# Fitting a nanobody to a weevil USP8 dimerisation domain protein

How does a binder cover a surface where oily and polar groups sit side by side? Burying a nonpolar side chain usually pays, but a polar group stripped of its water needs a new partner. This site poses both problems: its helices mix leucine, methionine and tyrosine with asparagine, serine and lysine, and a neighbouring loop carries charges of both signs.

The target is a USP8 dimerisation domain-containing protein from Curculionidae, the weevils, and the sequence may be just one domain of it: MALYVDRQLCPEERLKLLLSNCGKVVIDPKISAKLYFNSGLNMFQQFNLYYNDQAWENAFYLFLKYEILFFDKIKKHPEYSKIPVNIKSVIASNFRLIKPKGEHAKLELFKQFRMDYIVYVEELRIKKNLTSDSNEDSTTSEESKRDLSRRSTGSTVSAPTSQTNGMLKRRK

The starting binder is a nanobody (VHH): QVQLQESGGGLVQAGGSLRLSCAASGNITSNTIMGWYRQAPGKEREFVAGILGSYSGPADSVKGRFTISRDNAKNTVYLQMNSLKPEDTAVYYCAAYDVLTGEKYWGQGTQVTVSS

Predicted complex (target, then binder):
């Protein structure tokens, strides 16, 4: 499974990429609709295994695929009308059971994406400081706007409000 | 990555039987539908039968005559073809379909010829 994502992306961009990949599934009308519905039973079981193991990305990915397959894509299958109502109902009931867990997995996954990105940005800041000490005086205007890590000692913009604050700090 | 190898094709008289085998290797998951397709000369490739876990389903056109089964220990899928008719003449392809990604993998095919 290729859900490994480059931590260089900010958390929002990583989520958009995941959603885009989940939306690329195309139903093959030559494959029996019965087989698709049976795969939903497997997906439900596998989702619960991932969720219980706190495999948040795999859990969320499978939750999204389940939703897209059964509530967006499968209705266009030529054999959809042949599927018994009770089977369709099991798929819907199973979704209601996993929905709060899928939403929880999304929140946990976003926290993980945020931490990955913070670590990445800090690694870049450290690397830049090691390689450009002699050049920093001539490039003081060089921008570290993409360096969201204000966790270095020289970055303290946080408390008040904001960024017109250079003058405020001096009035102390 | 999935690799598929068919065997068991050949020439058979109408009314006869054949059993096709498909040995699979690689990344087969619980969401991988294994199955058989066939392509007769001048026609599009069509679905014959599929299996996922304990669930299986032949296409309507071969229901009652063809049965798909799986040996999980050998990672092999079988197509038992009974009461063969000349219109069953085709190249039969093993296929693996990942329900989550939509990716398909194909074997190279095995010829089945049913003489009248």
């Amino acid at each position: 499974m290729a859900l490994y994502v480059d931590r260089q992306l900010c958390p929002e961009e990583r989520l958009k990429l995941l959603l885009s990949n989940c939306g690329k599934v195309v139903i093959d009308p030559k494959i029996s609709a019965k087989l698709y519905f049976n795969s939903g039973l497997n997906m439900f079981q596998q989702f619960n295994l991932y969720y219980n193991d706190q495999a948040w990305e795999n859990a969320f990915y499978l939750f999204l695929k389940y939703e897209i397959l059964f509530f967006d894509k499968i209705k266009k299958h030529p054999e959809y009308s042949k599927i018994p109502v009770n089977i369709k109902s099991v798929i819907a009931s199973n979704f209601r059971l996993i929905k709060p867990k899928g939403e929880h997995a999304k929140l946990e996954l976003f926290k993980q994406f945020r931490m990955d990105y913070i670590v990445y940005v800090e690694e870049l800041r450290i690397k830049k400081n090691l390689t450009s000490d002699s050049n920093e005086d001539s490039t003081t205007s060089e921008e570290s706007k993409r360096d969201l890590s204000r966790r270095s000692t020289g970055s303290t913009v946080s408390a008040p409000t904001s960024q017109t604050n250079g003058m405020l700090k001096r009035r102390k | 990555q999935v690799q598929l190898q068919e065997s068991g094709g050949g020439l058979v008289q109408a009314g006869g039987s054949l059993r096709l085998s498909c040995a699979a290797s690689g990344n087969i998951t619980s969401n991988t539908i294994m199955g058989w397709y066939r392509q007769a000369p001048g026609k599009e490739r069509e679905f014959v039968a599929g299996i996922l876990g304990s669930y299986s389903g032949p296409a309507d056109s071969v229901k009652g005559r063809f049965t798909i089964s799986r040996d999980n220990a050998k990672n092999t899928v079988y197509l038992q073809m009974n009461s063969l008719k000349p219109e069953d003449t085709a190249v039969y392809y093993c296929a693996a379909y990942d329900v989550l990604t939509g990716e398909k993998y194909w074997g190279q095919g095995t010829q089945v010829t049913v003489s009248s």

Every structure and binding outcome here is computed, not measured. Numbering runs sequentially along each chain rather than by an antibody scheme, and residues belong to the binder unless marked as the target's. Each mutant is made from, and compared with, the best design so far, called the current lead.

## CDR2 and CDR1 at the edges of the site

Is S56T, in CDR2, deleterious to binding?

Prediction: yes, it is deleterious. S56 has no lasting contact with the target, yet with threonine the complex cannot be modelled reliably. Threonine adds a methyl group close to the backbone, but the contacts do not explain the decline. The starting design remains the lead.

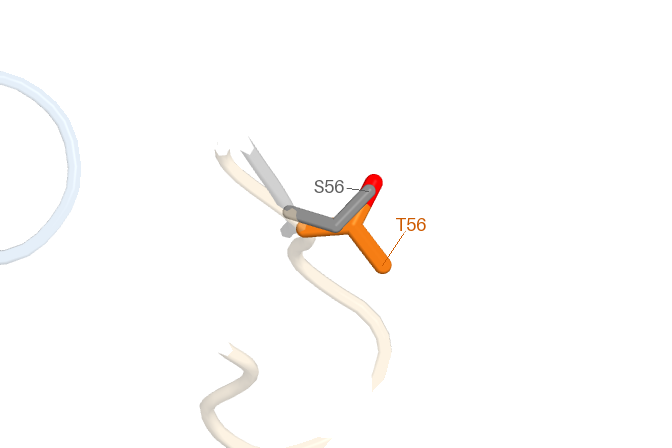
S56T, with no target residue near enough to draw; in the close-ups the old side chain is gray, the new one orange and target residues blue. Only one of the repeated predictions is pictured each time, with dashes for its possible hydrogen bonds; the discussion ignores those that don't recur across predictions.

Which better describes S30L, in CDR1: a stronger binder than the current lead, or a weaker one?

Prediction: a stronger binder. Serine and leucine both hydrogen bond to target N42 through the backbone, so the differences lie elsewhere. N31 gains hydrogen bonds to target S39 and Q46, and L52 reaches target N38, while framework F47 loses touch with target S32. Leucine may help indirectly, by seating CDR1 better against the helix. S30L is carried forward.

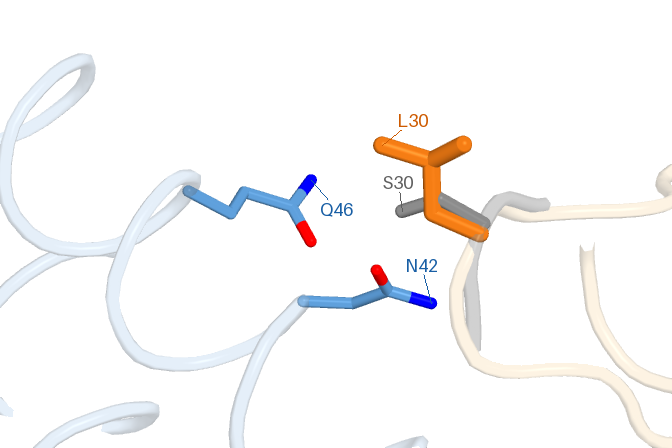
S30L beside target N42 and Q46.

## The surface around target I31, L35 and Y36

Does binding rise after V99Q, in CDR3?

Prediction: no, it falls sharply. V99 rests against target Y36 and S39, whereas the glutamine mutant finds no dependable binding position. A compact nonpolar side chain probably suits this spot better than a longer one ending in a water-loving amide. Valine stays.

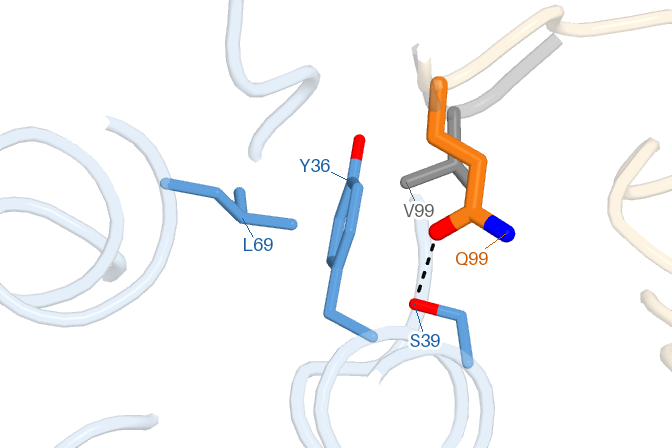
V99Q with target Y36, S39 and L69.

If Y97K, also in CDR3, were adopted, would it be worth keeping?

Prediction: no, binding declines steeply. Y97 lies against target D28, I31 and Y36, and hydrogen bonds to target Y36 and the backbone of target V26. With lysine, the binder's placement becomes uncertain. A positive charge near an aspartate looks attractive, but a flexible chain seems a poor substitute for the broad face of a ring.

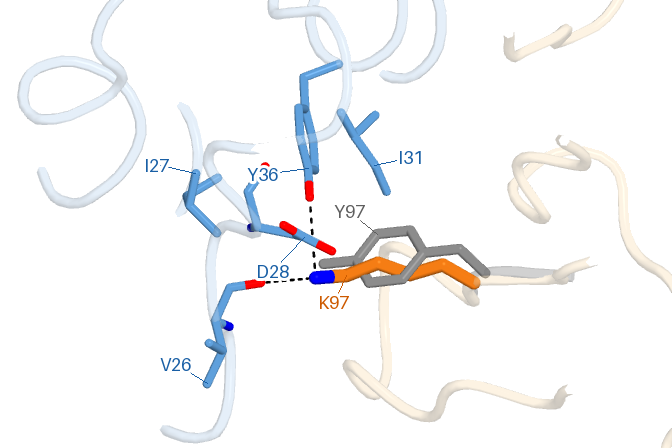
Y97K among target V26, I27, D28, I31 and Y36.

Would swapping the current lead for the V99F mutant improve our hit?

Prediction: no, it is a major setback. Valine's contacts with target Y36 and S39 give way to a complex with no trustworthy arrangement. Phenylalanine is nonpolar, so polarity alone cannot account for both results at this position. Both replacements are larger than valine, which suggests that space is limited.

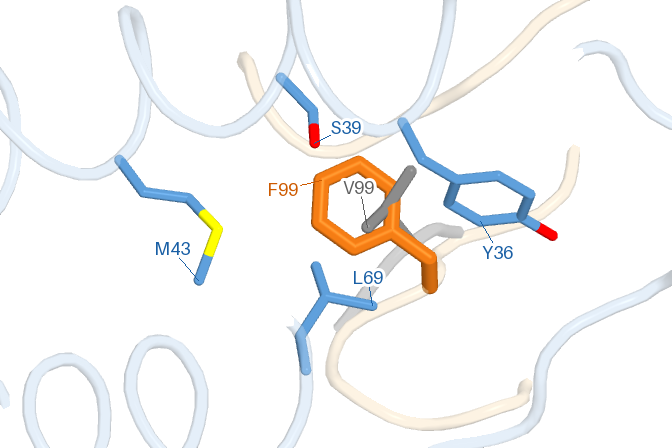
V99F with target Y36, S39, M43 and L69.

Where does I33F, in CDR1, belong: stronger binder, weaker binder, or no change?

Prediction: a much weaker binder. I33 meets target L35, one aliphatic side chain against another, and the phenylalanine mutant cannot be placed with confidence. The rigid ring may be too bulky, or the wrong shape, for the gap that isoleucine fills. The lead is unchanged.

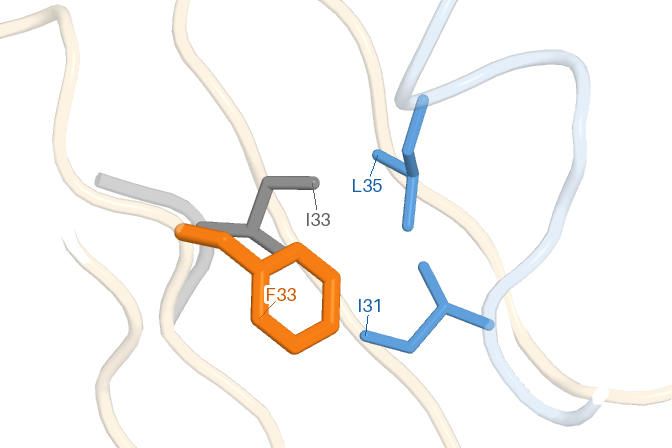
I33F laid onto the earlier design's pose, with target I31 and L35.

Is Y97F deleterious to binding?

Prediction: no, it is about neutral. Removing the hydroxyl leaves the ring against target D28, I31 and Y36, but the hydrogen bonds to target V26 and Y36 disappear. In the framework, F47 picks up target S32 and L35, while R45 loses a backbone hydrogen bond to target K30. Set beside the lysine mutant, this suggests that the ring matters more than its hydrogen bonds, although the new contacts may offset some loss. The lead keeps tyrosine.

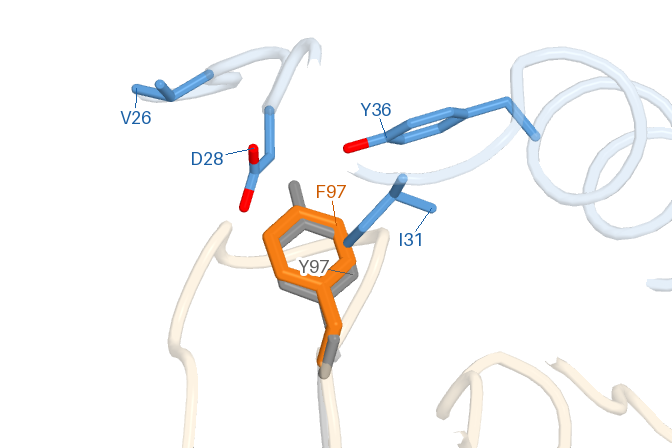
Y97F with target V26, D28, I31 and Y36.

Is G50I, in CDR2, a stronger binder than the current lead, or a weaker one?

Prediction: a far weaker one. G50 only grazes target L35, so there might seem to be room for a nonpolar side chain, but isoleucine yields no credible bound arrangement. Glycine may be what lets the surfaces approach closely, or it may allow a backbone shape that a branched residue resists. It stays.

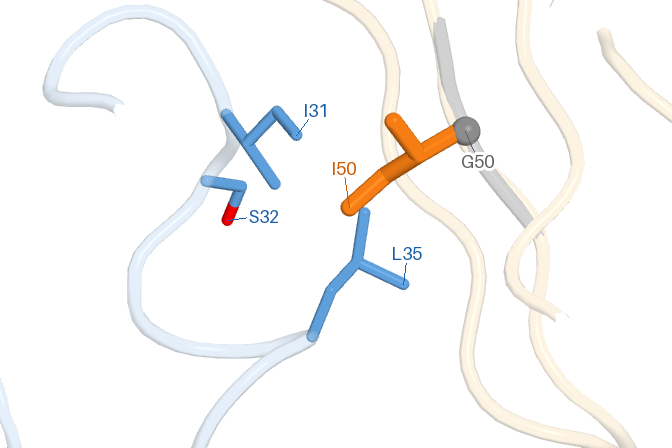
G50I laid onto the earlier design's pose, with target I31, S32 and L35.

## CDR1 and CDR3 across the helices and loop

Does binding rise after N31F, in CDR1?

Prediction: yes, it rises greatly. N31 hydrogen bonds to target S39 and Q46; phenylalanine gives up those bonds and settles against target N42, M43, Q46 and L62. Exposed hydrogen bonds often earn little because water can make them too, whereas covering methionine and leucine with a ring buries nonpolar surface. That trade probably explains the gain. The current lead becomes S30L/N31F.

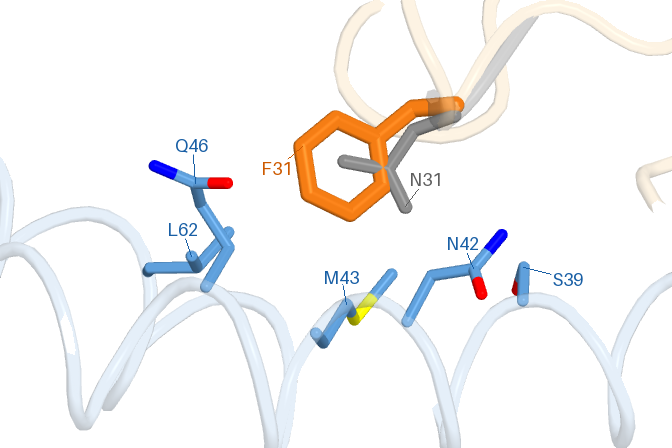
N31F among target S39, N42, M43, Q46 and L62.

If Y97E were adopted in CDR3, would it be worth keeping?

Prediction: no, binding declines severely. Like tyrosine in the current lead, glutamate touches target I31 and Y36 and hydrogen bonds to the latter, and I33 even gains contact with target Y36. But the new carboxylate sits close to target D28, where like charges should repel. Since lysine also fares badly and phenylalanine holds level, the likely preference here is for an uncharged aromatic ring.

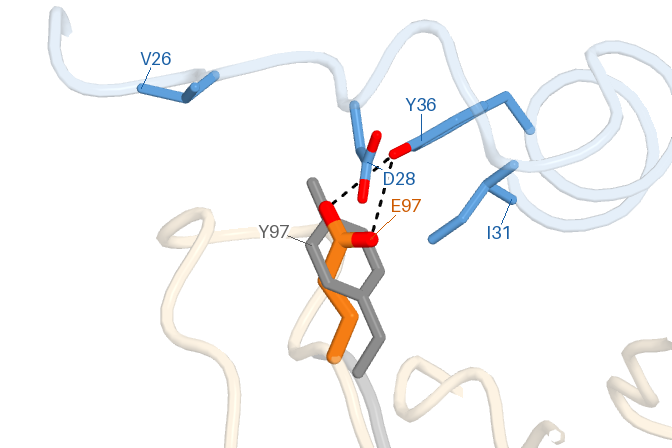
Y97E with target V26, D28, I31 and Y36.

Would swapping the current lead for L100R, in CDR3, improve our hit?

Prediction: no, it is a large setback. L100 nestles against target M43, L62 and K65, with a backbone hydrogen bond to that lysine. The arginine mutant has no convincing docked position. It would presumably bring a positive charge into a largely nonpolar patch, next to a target residue that is already positive. Leucine stays.

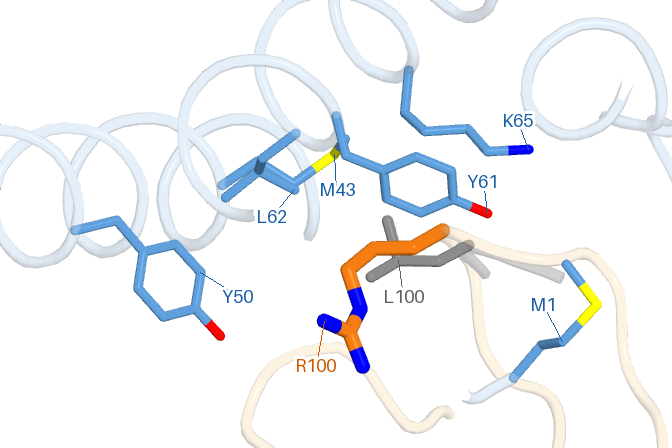
L100R with target M1, M43, Y50, Y61, L62 and K65.

## CDR2 and the base of CDR1

Which bin takes G57S, in CDR2: stronger binder, weaker binder, or no change?

Prediction: stronger binder. G57 makes no persistent contact, but serine hydrogen bonds to target S32 and touches target L35. F47 also regains target S32, while K104 in CDR3 loses some close contact with target D28. A small hydroxyl-bearing side chain seems well matched to this border between polar and nonpolar surface. The current lead becomes S30L/N31F/G57S.

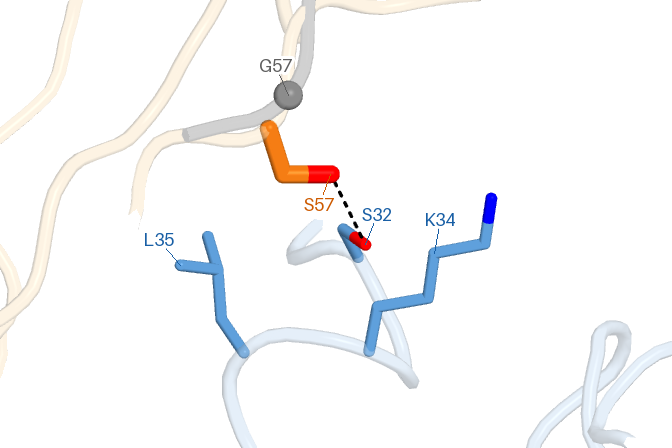
G57S beside target S32, K34 and L35.

Is L52A, in CDR2, deleterious to binding?

Prediction: yes, strongly so. L52 spans target N38 and S39, whereas alanine reaches only target N38. L30 also loses both its backbone hydrogen bond to target N42 and its packing against that residue. Leucine therefore appears to cover this stretch of helix and help hold CDR1 in place, even though its partners are polar. It is retained.

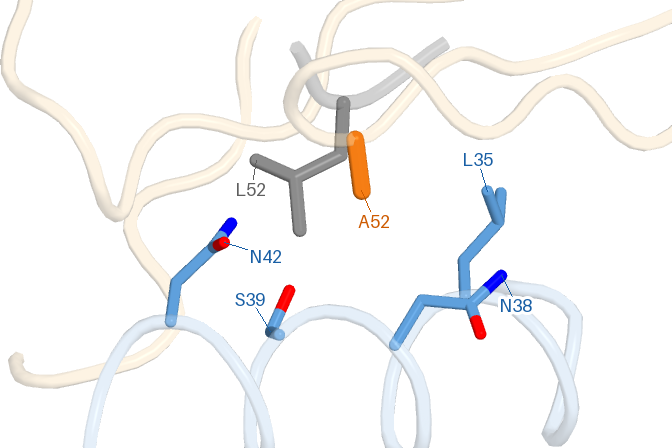
L52A with target L35, N38, S39 and N42.

Which better describes M34I, in CDR1: a stronger binder than the current lead, or a weaker one?

Prediction: a stronger binder. Neither methionine nor isoleucine stays in contact with the target, so the contacts offer no explanation. This position usually points into a nanobody's core, where isoleucine might steady the loop, but that is conjecture. M34I joins the current lead.

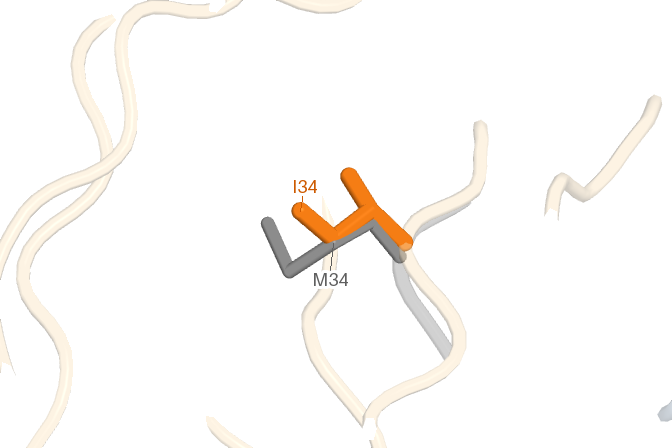
M34I, with no target residue near enough to draw.

Does binding rise after S56T, in CDR2, now that the lead is S30L/N31F/M34I/G57S?

Prediction: no, it stays essentially flat. S56 still has no regular partner, and T56 forms a backbone hydrogen bond to target K34 without a net benefit. The same replacement was unfavorable in the starting design, so its effect appears to depend on the surrounding sequence. Serine stays.

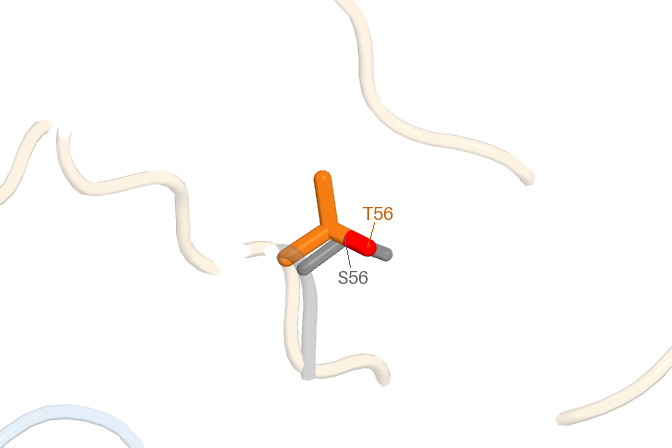
S56T, with no target residue close enough to be shown.

## The assembled interface

The best design overall is S30L/N31F/M34I/G57S, which has a confidently modelled interface and is predicted to bind far better than the start: QVQLQESGGGLVQAGGSLRLSCAASGNITLFTIIGWYRQAPGKEREFVAGILGSYSSPADSVKGRFTISRDNAKNTVYLQMNSLKPEDTAVYYCAAYDVLTGEKYWGQGTQVTVSS

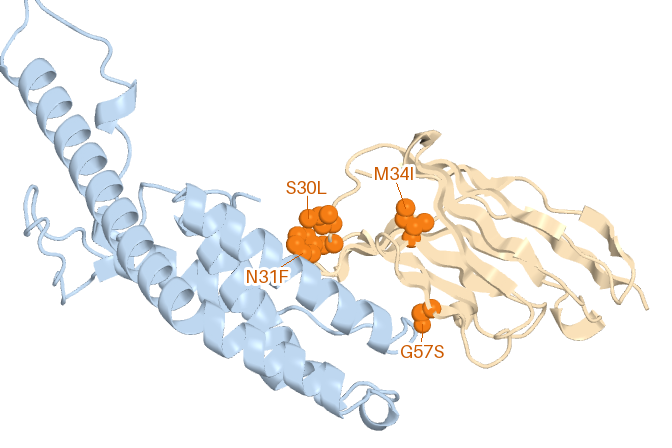
The whole final complex, with the target pale blue, the binder pale orange and the side chains that differ from the start as orange spheres.

## What this target wants from a binder

The predictions favor nonpolar coverage, sized to each position. Target M43 and L62 suit an aromatic ring at binder position 31 together with leucine at 100. Position 97 needs an uncharged ring, tyrosine or phenylalanine, against target I31 and Y36. Compact V99 fits against target Y36 and S39, I33 against target L35, and L52 across target N38 and S39, while position 50 does better as glycine than as isoleucine. Leucine at 30 and isoleucine at 34 are also favored, perhaps indirectly.

Polar contacts complete the modelled interface. S57 hydrogen bonds to target S32, and salt bridges join D60 to target K82 and K104 to target D28. Those bridges, like the contacts of R45, F47 and Y55, are not tested by replacement.

The predictions argue against charge at 97, arginine at 100, added bulk at 33, 50 or 99, and trimming L52. They also caution against choosing by hydrogen bonds alone: the largest computed gain from one replacement comes from giving some up to cover a nonpolar patch.